A binder for this site faces a mixed chemical problem: short helices and loops present acidic, basic, neutral polar and greasy groups close together, and each calls for a different partner. The target is a winged helix-turn-helix transcriptional regulator from Paenarthrobacter, and the binder is an antibody Fv with a heavy chain (HC) and a light chain (LC), each numbered sequentially. None of these antibodies has been made or tested, so all structures and outcomes are computed.

Target: MRILSTIDVMARFGKALADPTRAAVLQELKDGPAFPADLAQTIGVSRQILSNHLACLRDCGLVAAEPVGRRIRYELADARLGHALNDLLDTILSVDPAGDCVDPGSAPSTEERSTASHDPLEVRHERS

Starting antibody: VH: DVQLKQSGPGLVQPSQSLSITCTVSGFSLEDKAIHWVRQSPGKGLEWLGVIGILDDESYNAAFISRLTISKDNSKSQVFFKMNSLQANDTGIYYCGRRSSRYGLKYWGQGTSVTVSS VL: DIQMTQTTSSLSASLGDRVTISCRASQDIEDDLNWYQQKPDGTVKLLIYYADNLASGVPSRFSGSGSGTDYSLTISNLEQEDIATYFCQQSYELILTFGGGTKLEIK

A model of the two together, with the target as the first chain:
């Protein structure tokens, strides 16, 4: 049996947020429970792509799945996750827009997304 | 106070291009996808495509060869461009956004397009 | 793509009647079916979502039913303001598709 430390919990949360689609799912679920079709339509991705991300989020313990008739409804596993996400977004960090936050020793692939500026750390709120 | 405001030409010559700008307010294009729907006199409502929050696009197969949807998040604008218009492309073109748990609740005012023969 | 079929393109009824409009999907859409009302002036309004949930502000004389591939919109006690064209639409897939519409007229 694996013991889940505070560091392990924080690392899991970071991995979930590192994918833009999973971040968008968590952001949407702050507003309440949703079916996969609702999330797909709001975010603008296929159900197939979304299913993989929902499975990942459920396996990480960040969302819960509830059967409602023949459908599966998802919600944040704990309402405090919504508050934590809001607090994180209210934090403004001074960062160089041109800099990338990359994992040391990251993968060799160099195919980047289309944008020359980037990164999601340009949150406009500030907390000290 | 979610709003979608459309601009663009009302009369188009055959074989010309249609360009519509959908300017949004009350929400961020980084949070919600924008769908495009048209209504023609004989066919009712027809979904044309969507641009997602991560700039990914999906199109109705009948239009994919001549339709491009793009956006500029900083300007809160979504751009719709369709080439090679013909008379059967006459209709009203809408941009739309979902309510979180409802269908397409928020619609632009529509852009009436007439393709003269 | 999922094809949505409304076999009745036009329907005539009298004030106070109960009318039912049918919609069939080409595959199981797991109740992810919406109904829209389009008034003669072109205004489009969401009536029903997820097959049987009444949208906010919609009169209770409207109701939806069905499952799988077969769905219905029912208008009880038909009123003059219900003259409109009614469209079904699936949201099961990202690519949305609409039925051809059913125009409701008063005899």
């Amino acid at each position: 049996m694996r013991i889940l430390s505070t560091i392990d919990v924080m690392a899991r949360f970071g991995k979930a947020l590192a994918d833009p689609t999973r971040a968008a799912v968590l952001q949407e679920l702050k507003d309440g429970p949703a079916f996969p079709a609702d999330l797909a339509q709001t975010i603008g991705v296929s159900r197939q792509i979304l299913s993989n991300h929902l499975a990942c989020l459920r396996d990480c313990g960040l969302v819960a799945a509830e059967p409602v008739g023949r459908r599966i409804r998802y919600e944040l596993a704990d309402a405090r996750l919504g508050h934590a996400l809001n607090d994180l977004l209210d934090t403004i960090l001074s960062v160089d827009p041109a800099g990338d936050c990359v994992d040391p020793g990251s993968a060799p692939s160099t195919e980047e997304r289309s944008t020359a500026s980037h990164d999601p750390l340009e949150v406009r709120h500030e907390r000290s | 106070d979610v709003q979608l405001k459309q601009s663009g030409p009302g009369l188009v010559q055959p074989s010309q291009s249609l360009s519509i700008t959908c300017t949004v307010s009350g929400f961020s294009l980084e949070d919600k996808a924008i769908h495009w729907v048209r209504q023609s006199p004989g066919k009712g409502l027809e979904w044309l495509g969507v641009i997602g929050i991560l700039d990914d696009e999906s199109y109705n197969a009948a239009f994919i060869s001549r339709l491009t949807i793009s956006k500029d998040n900083s300007k809160s604008q979504v751009f719709f461009k369709m080439n090679s218009l013909q008379a059967n492309d006459t209709g009203i073109y809408y941009c739309g956004r979902r309510s979180s748990r409802y269908g397409l609740k928020y619609w632009g005012q529509g852009t009436s397009v007439t393709v003269s023969s | 793509d999922i094809q949505m079929t409304q076999t009745t393109s036009s329907l005539s009824a009298s004030l106070g009647d109960r009318v039912t409009i049918s919609c069939r999907a080409s595959q199981d859409i797991e109740d992810d079916l919406n109904w829209y009302q389009q008034k003669p002036d072109g205004t489009v309004k969401l009536l029903i979502y997820y097959a049987d949930n009444l949208a906010s502000g919609v009169p209770s004389r409207f109701s939806g039913s069905g499952s799988g591939t077969d769905y219905s919109l029912t208008i009880s006690n038909l009123e003059q303001e219900d003259i409109a064209t009614y469209f079904c639409q699936q949201s099961y897939e990202l690519i949305l598709t609409f039925g051809g519409g059913t125009k409701l007229e008063i005899k």

Each round mutates the baseline, the best design so far.

Problem: Is HC His35 to Tyr, in CDR-H1, predicted to bind better than the baseline, worse, or the same?

Solution: Worse. His35 hydrogen-bonds to the backbone of target Gln41, whereas the variant cannot be placed reliably on the target. The longer tyrosine probably cannot meet that backbone at the same distance. The baseline stays.

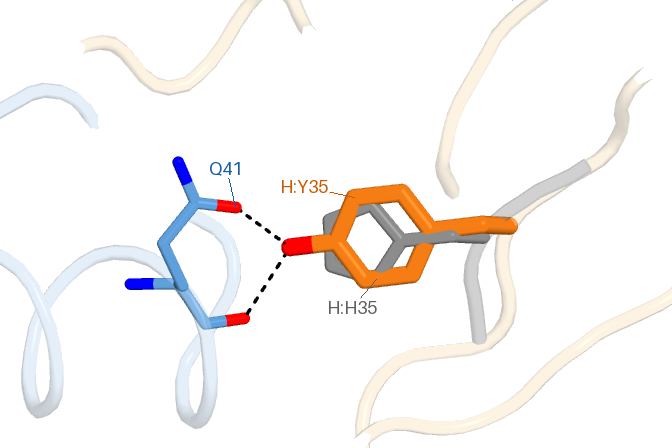
HC His35 to Tyr beside target Gln41, with the old side chain gray, the new one orange and target residues blue. Each close-up shows one of several predicted models, with close polar atoms joined by dashes; a bond that most other predictions lack is treated as absent in the text.

Problem: Is HC His35 to Thr, together with HC Leu54 to Tyr in CDR-H2, bad news for predicted binding?

Solution: Yes, it suffers, and both mutations are dropped. His35 bonds to target Gln41 and Leu54 rests against target Pro20, but the variant's placement is uncertain. Threonine may be too short, or tyrosine too bulky; this round cannot separate them.

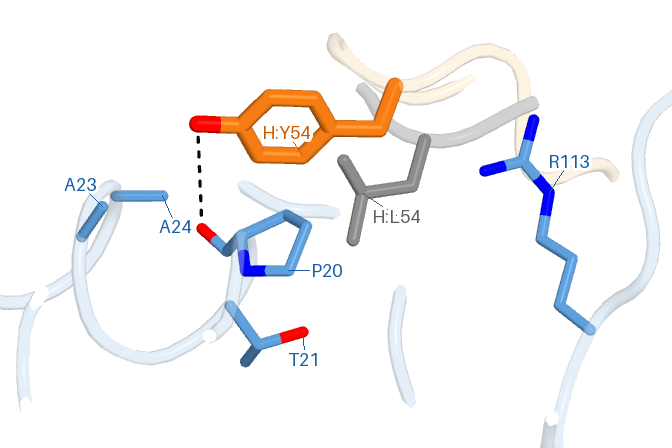
HC Leu54 to Tyr near target Pro20, Thr21 and Ala24.

Problem: How would LC Asp32 to Arg in CDR-L1, with LC Leu96 to Tyr in CDR-L3, change the interaction?

Solution: They are predicted to weaken it, so neither is kept. Asp32 only grazes target Ala37, and Leu96 only grazes target Gln41. The variant yields no trustworthy arrangement. Either larger side chain could crowd the interface, and arginine might also be repelled by target Arg47 or Arg71.

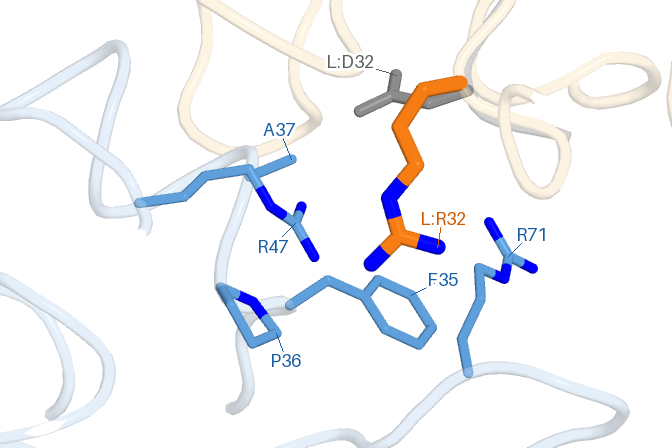
LC Asp32 to Arg, laid onto the earlier design's pose, near target Phe35, Ala37, Arg47 and Arg71.

Problem: Is LC Tyr50 to Met, in CDR-L2, expected to bind better, worse, or the same?

Solution: About the same. Tyrosine lies against target Phe35, Asp38 and Arg71 and hydrogen-bonds to Asp38, while methionine keeps only the Arg71 contact. The contacts do not explain why this costs so little. Tyr50 remains.

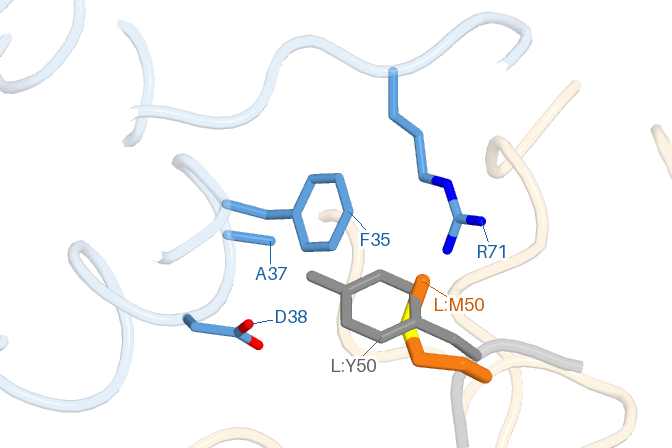
LC Tyr50 to Met near target Phe35, Asp38 and Arg71.

Problem: Does LC Leu94 to Ile, in CDR-L3, spell trouble for binding?

Solution: Yes, predicted binding falls. Leucine nestles against target Gln41, Gly44, Val45 and Ser46, but with isoleucine the complex is poorly defined. Isoleucine is equally greasy but branches closer to the backbone, which suggests that shape matters here. Leu94 stays.

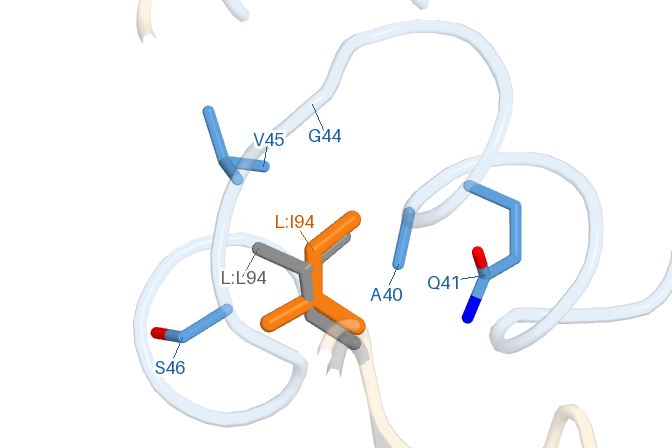
LC Leu94 to Ile beside target Gln41, Gly44, Val45 and Ser46.

Problem: What would LC Asp32 to Phe do to the interaction?

Solution: It is predicted to strengthen it. Where aspartate merely brushes target Ala37, phenylalanine presses against Phe35, Ala37 and Arg71, although LC Tyr50 gives up its own Arg71 contact. A flat, uncharged ring plausibly suits this patch of aromatic, methyl and arginine surfaces. Phe32 joins the baseline.

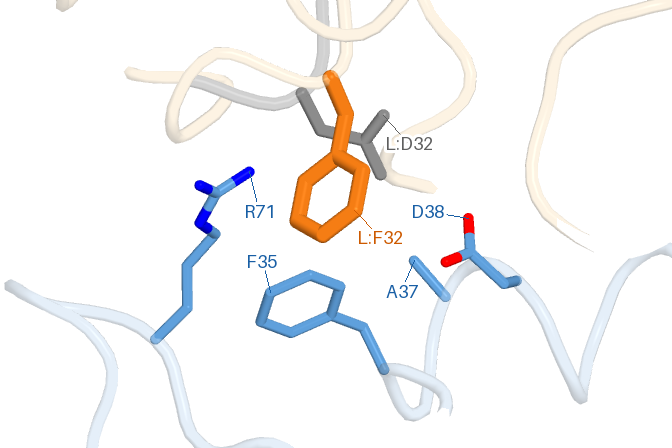
LC Asp32 to Phe near target Phe35, Ala37, Asp38 and Arg71.

Problem: Does HC Ser28 to Tyr, in CDR-H1, leave predicted binding better, worse, or the same?

Solution: About the same. Neither residue touches the target consistently, so the ring seems to have nothing to work on. Elsewhere, LC Glu30 gains a backbone hydrogen bond to target Arg71 and LC Ser91 settles against target Gln41, without evident benefit. Ser28 is retained.

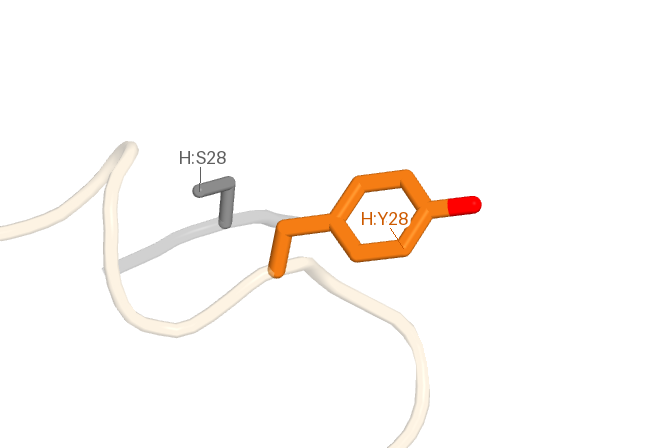
HC Ser28 to Tyr, with no target residue close enough to draw.

Problem: Is HC Ser58 to Asn in CDR-H2, paired with HC Arg98 to Asn in CDR-H3, bad news for binding?

Solution: No, good news: predicted binding rises. Ser58 has no lasting contact, whereas Asn58 hydrogen-bonds to the backbone of target Gly44. Arg98 forms a salt bridge with target Asp38 and hydrogen-bonds to Gln41 and Thr42; Asn98 touches and bonds to Thr42 alone. HC Asp56 also meets target Val45, while LC Leu94 slips off Gln41.

Compact amides may suit this polar helix end, though neither mutation can take the credit alone. Both enter the baseline.

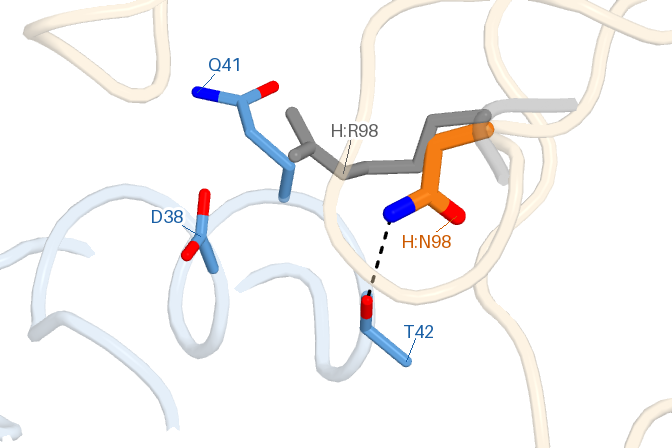
HC Arg98 to Asn near target Asp38, Gln41 and Thr42.

Problem: How would HC Phe27 to Thr and HC Ala33 to Tyr, both in CDR-H1, affect the interaction?

Solution: They are predicted to weaken it greatly, and are discarded. Phe27 hardly reaches target Ser128, while Ala33 shares a backbone-to-backbone hydrogen bond with target Thr42. The variant finds no dependable position. So close an approach may leave no room for tyrosine, but losing Phe27 could also unsettle the loop.

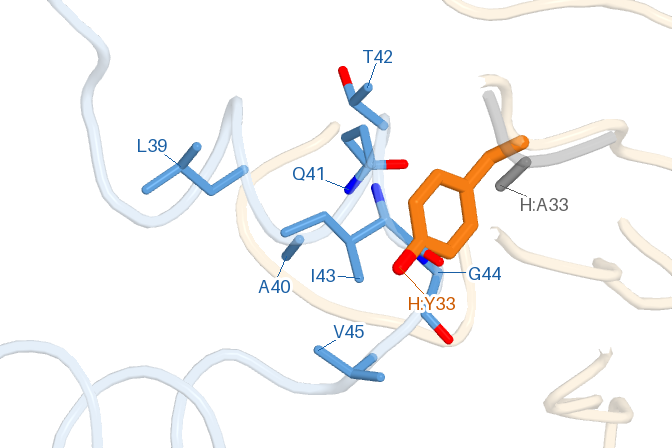
HC Ala33 to Tyr, laid onto the earlier design's pose, near target Gln41, Thr42 and Ile43.

Problem: With LC Phe32 to Leu and LC Tyr50 to Phe, is predicted binding better, worse, or the same?

Solution: Far worse. Leu32 keeps target Ala37 but loses Phe35 and Arg71. Phe50, lacking the hydroxyl that bonds to target Asp38, leaves Asp38 and Phe35 for Arg71. HC Asp56 and Asn58 lose their contacts too, and HC Arg101 loses its salt bridge with target Glu28.

Since methionine is tolerated at LC position 50, the missing ring at 32 is a reasonable suspect, but it is not isolated here. The baseline holds.

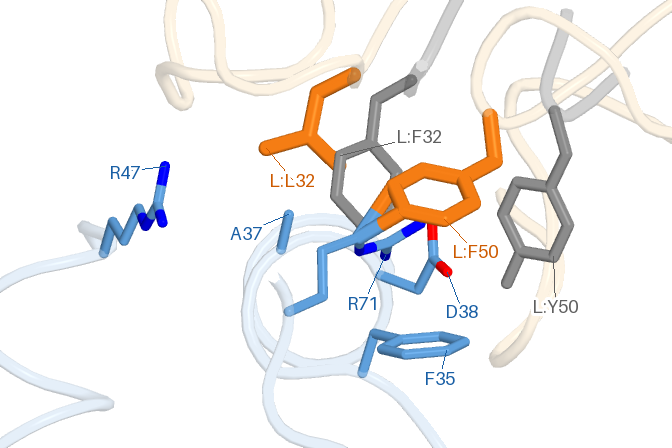
LC Phe32 to Leu and LC Tyr50 to Phe near target Phe35, Ala37, Asp38 and Arg71.

Problem: Is LC Leu96 to Asn bad news for the interaction?

Solution: No, binding is predicted to improve. Leucine only skims target Gln41, while asparagine hydrogen-bonds to it, probably because a similarly sized amide offers the polar partner that leucine cannot. The gain comes even though HC Asn58 loses its bond to target Gly44 and HC Asn98 leaves target Thr42. Asn96 is carried forward.

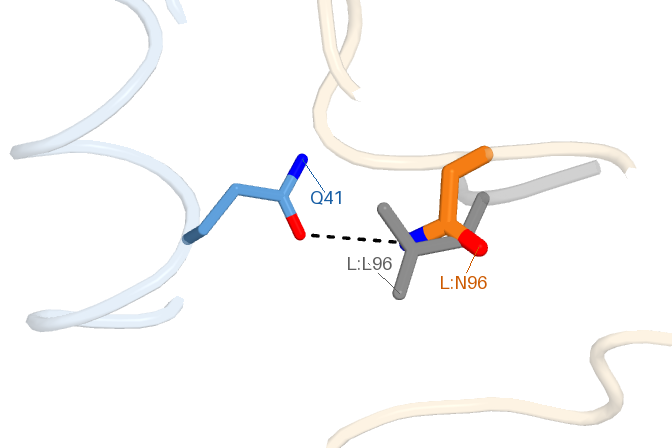
LC Leu96 to Asn beside target Gln41.

Problem: How would LC Asn96 to Asp change the interaction?

Solution: It is expected to weaken it. Aspartate still hydrogen-bonds to target Gln41, and HC Asn58 regains target Gly44, but LC Glu93 loses its backbone bond to Gln41. Aspartate cannot donate a hydrogen bond, and its charge may be costly to shield from water. Asn96 stays.

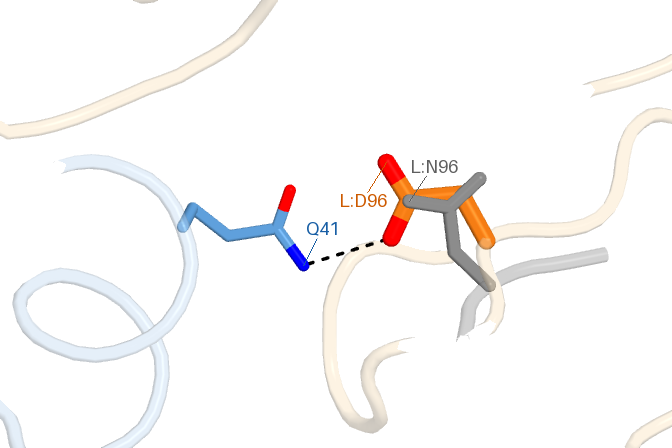
LC Asn96 to Asp beside target Gln41.

Problem: Should HC Asp55 to Tyr, in CDR-H2, bind better, worse, or the same?

Solution: About the same, by prediction. Neither side chain holds a persistent contact with the target, which likely explains why trading a charge for a ring matters so little. The baseline keeps Asp55.

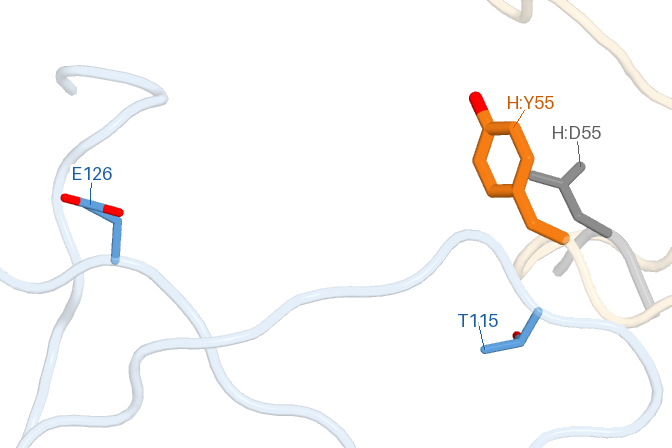
HC Asp55 to Tyr near target Thr115 and Glu126.

Problem: Does HC Ile53 to Tyr in CDR-H2, combined with LC Phe32 to Asp, spell trouble for binding?

Solution: Yes, predicted binding suffers badly, and neither is adopted. Tyr53 preserves isoleucine's packing and backbone hydrogen bond with target Ile43, and adds Ala24. Asp32, however, abandons target Phe35, Ala37 and Arg71 and puts a negative charge near target Asp38. LC Tyr50 regains Arg71, while LC Tyr92 loses a hydrogen bond to target Arg47.

The earlier comparison of aspartate and phenylalanine alone points to LC position 32 as a likely cause; the effect of Tyr53 remains unknown.

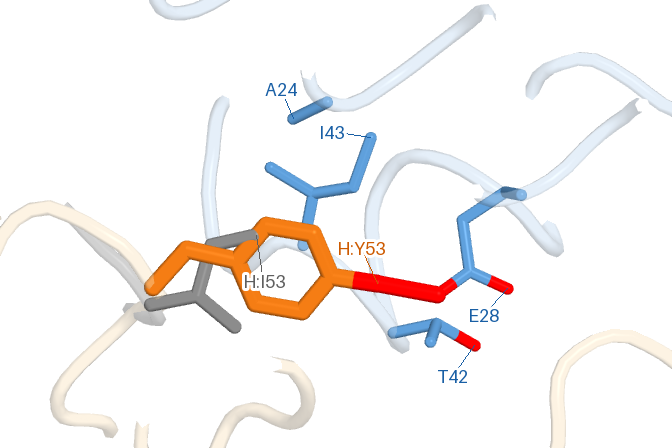
HC Ile53 to Tyr near target Ala24, Glu28, Thr42 and Ile43.

Problem: What would HC Arg101 to Lys, in CDR-H3, do to the interaction?

Solution: It is predicted to change little. Arginine forms a salt bridge with target Glu28, hydrogen-bonds to the backbones of Glu28, Gly32 and Pro33, and leans on Ala34. Lysine keeps the charge but holds none of these steadily, so the contacts do not account for the result. Arg101 remains.

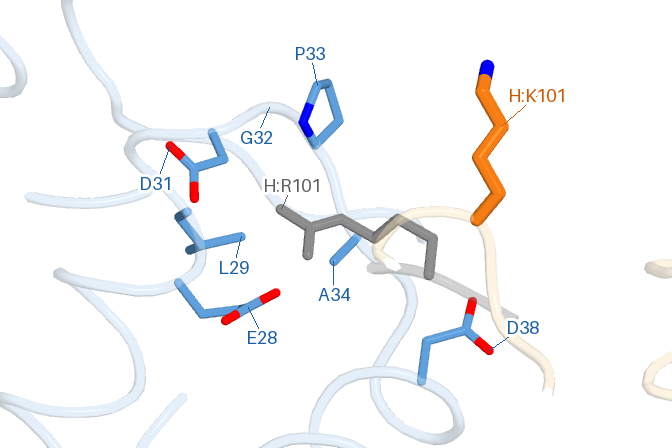
HC Arg101 to Lys near target Glu28, Gly32, Pro33 and Ala34.

The best design overall carries HC Ser58 to Asn, HC Arg98 to Asn, LC Asp32 to Phe and LC Leu96 to Asn. It is predicted to bind far better than the starting antibody, with a confidently modelled interface.

Final antibody: VH: DVQLKQSGPGLVQPSQSLSITCTVSGFSLEDKAIHWVRQSPGKGLEWLGVIGILDDENYNAAFISRLTISKDNSKSQVFFKMNSLQANDTGIYYCGRNSSRYGLKYWGQGTSVTVSS VL: DIQMTQTTSSLSASLGDRVTISCRASQDIEDFLNWYQQKPDGTVKLLIYYADNLASGVPSRFSGSGSGTDYSLTISNLEQEDIATYFCQQSYELINTFGGGTKLEIK

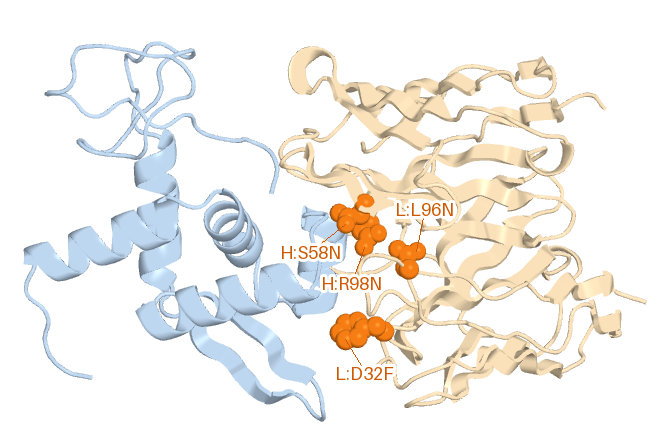
The final complex, with the target pale blue, the binder pale orange and side chains that differ from the start as orange spheres.

The predictions favor a binder that surrounds target Gln41 with well-fitted partners: histidine at HC 35, a neutral amide at LC 96, leucine at LC 94, and the backbone of LC Ser91 and Glu93. They favor an aromatic ring at LC 32 against target Phe35, Ala37 and Arg71, and asparagines at HC 58 and 98, tested only as a pair. HC Ala33 and Ile53 supply backbone bonds to target Thr42 and Ile43, while LC Asp28 and Glu93 offer acids to target Arg70 and Arg47.

The predictions disfavor aspartate at LC 32 or 96, isoleucine at LC 94 and tyrosine at HC 35, and, less certainly, added bulk at HC 33. Tyrosine at HC 28 or 55 brings no computed gain, and LC Tyr50 and HC Arg101 appear more replaceable than their contacts suggest.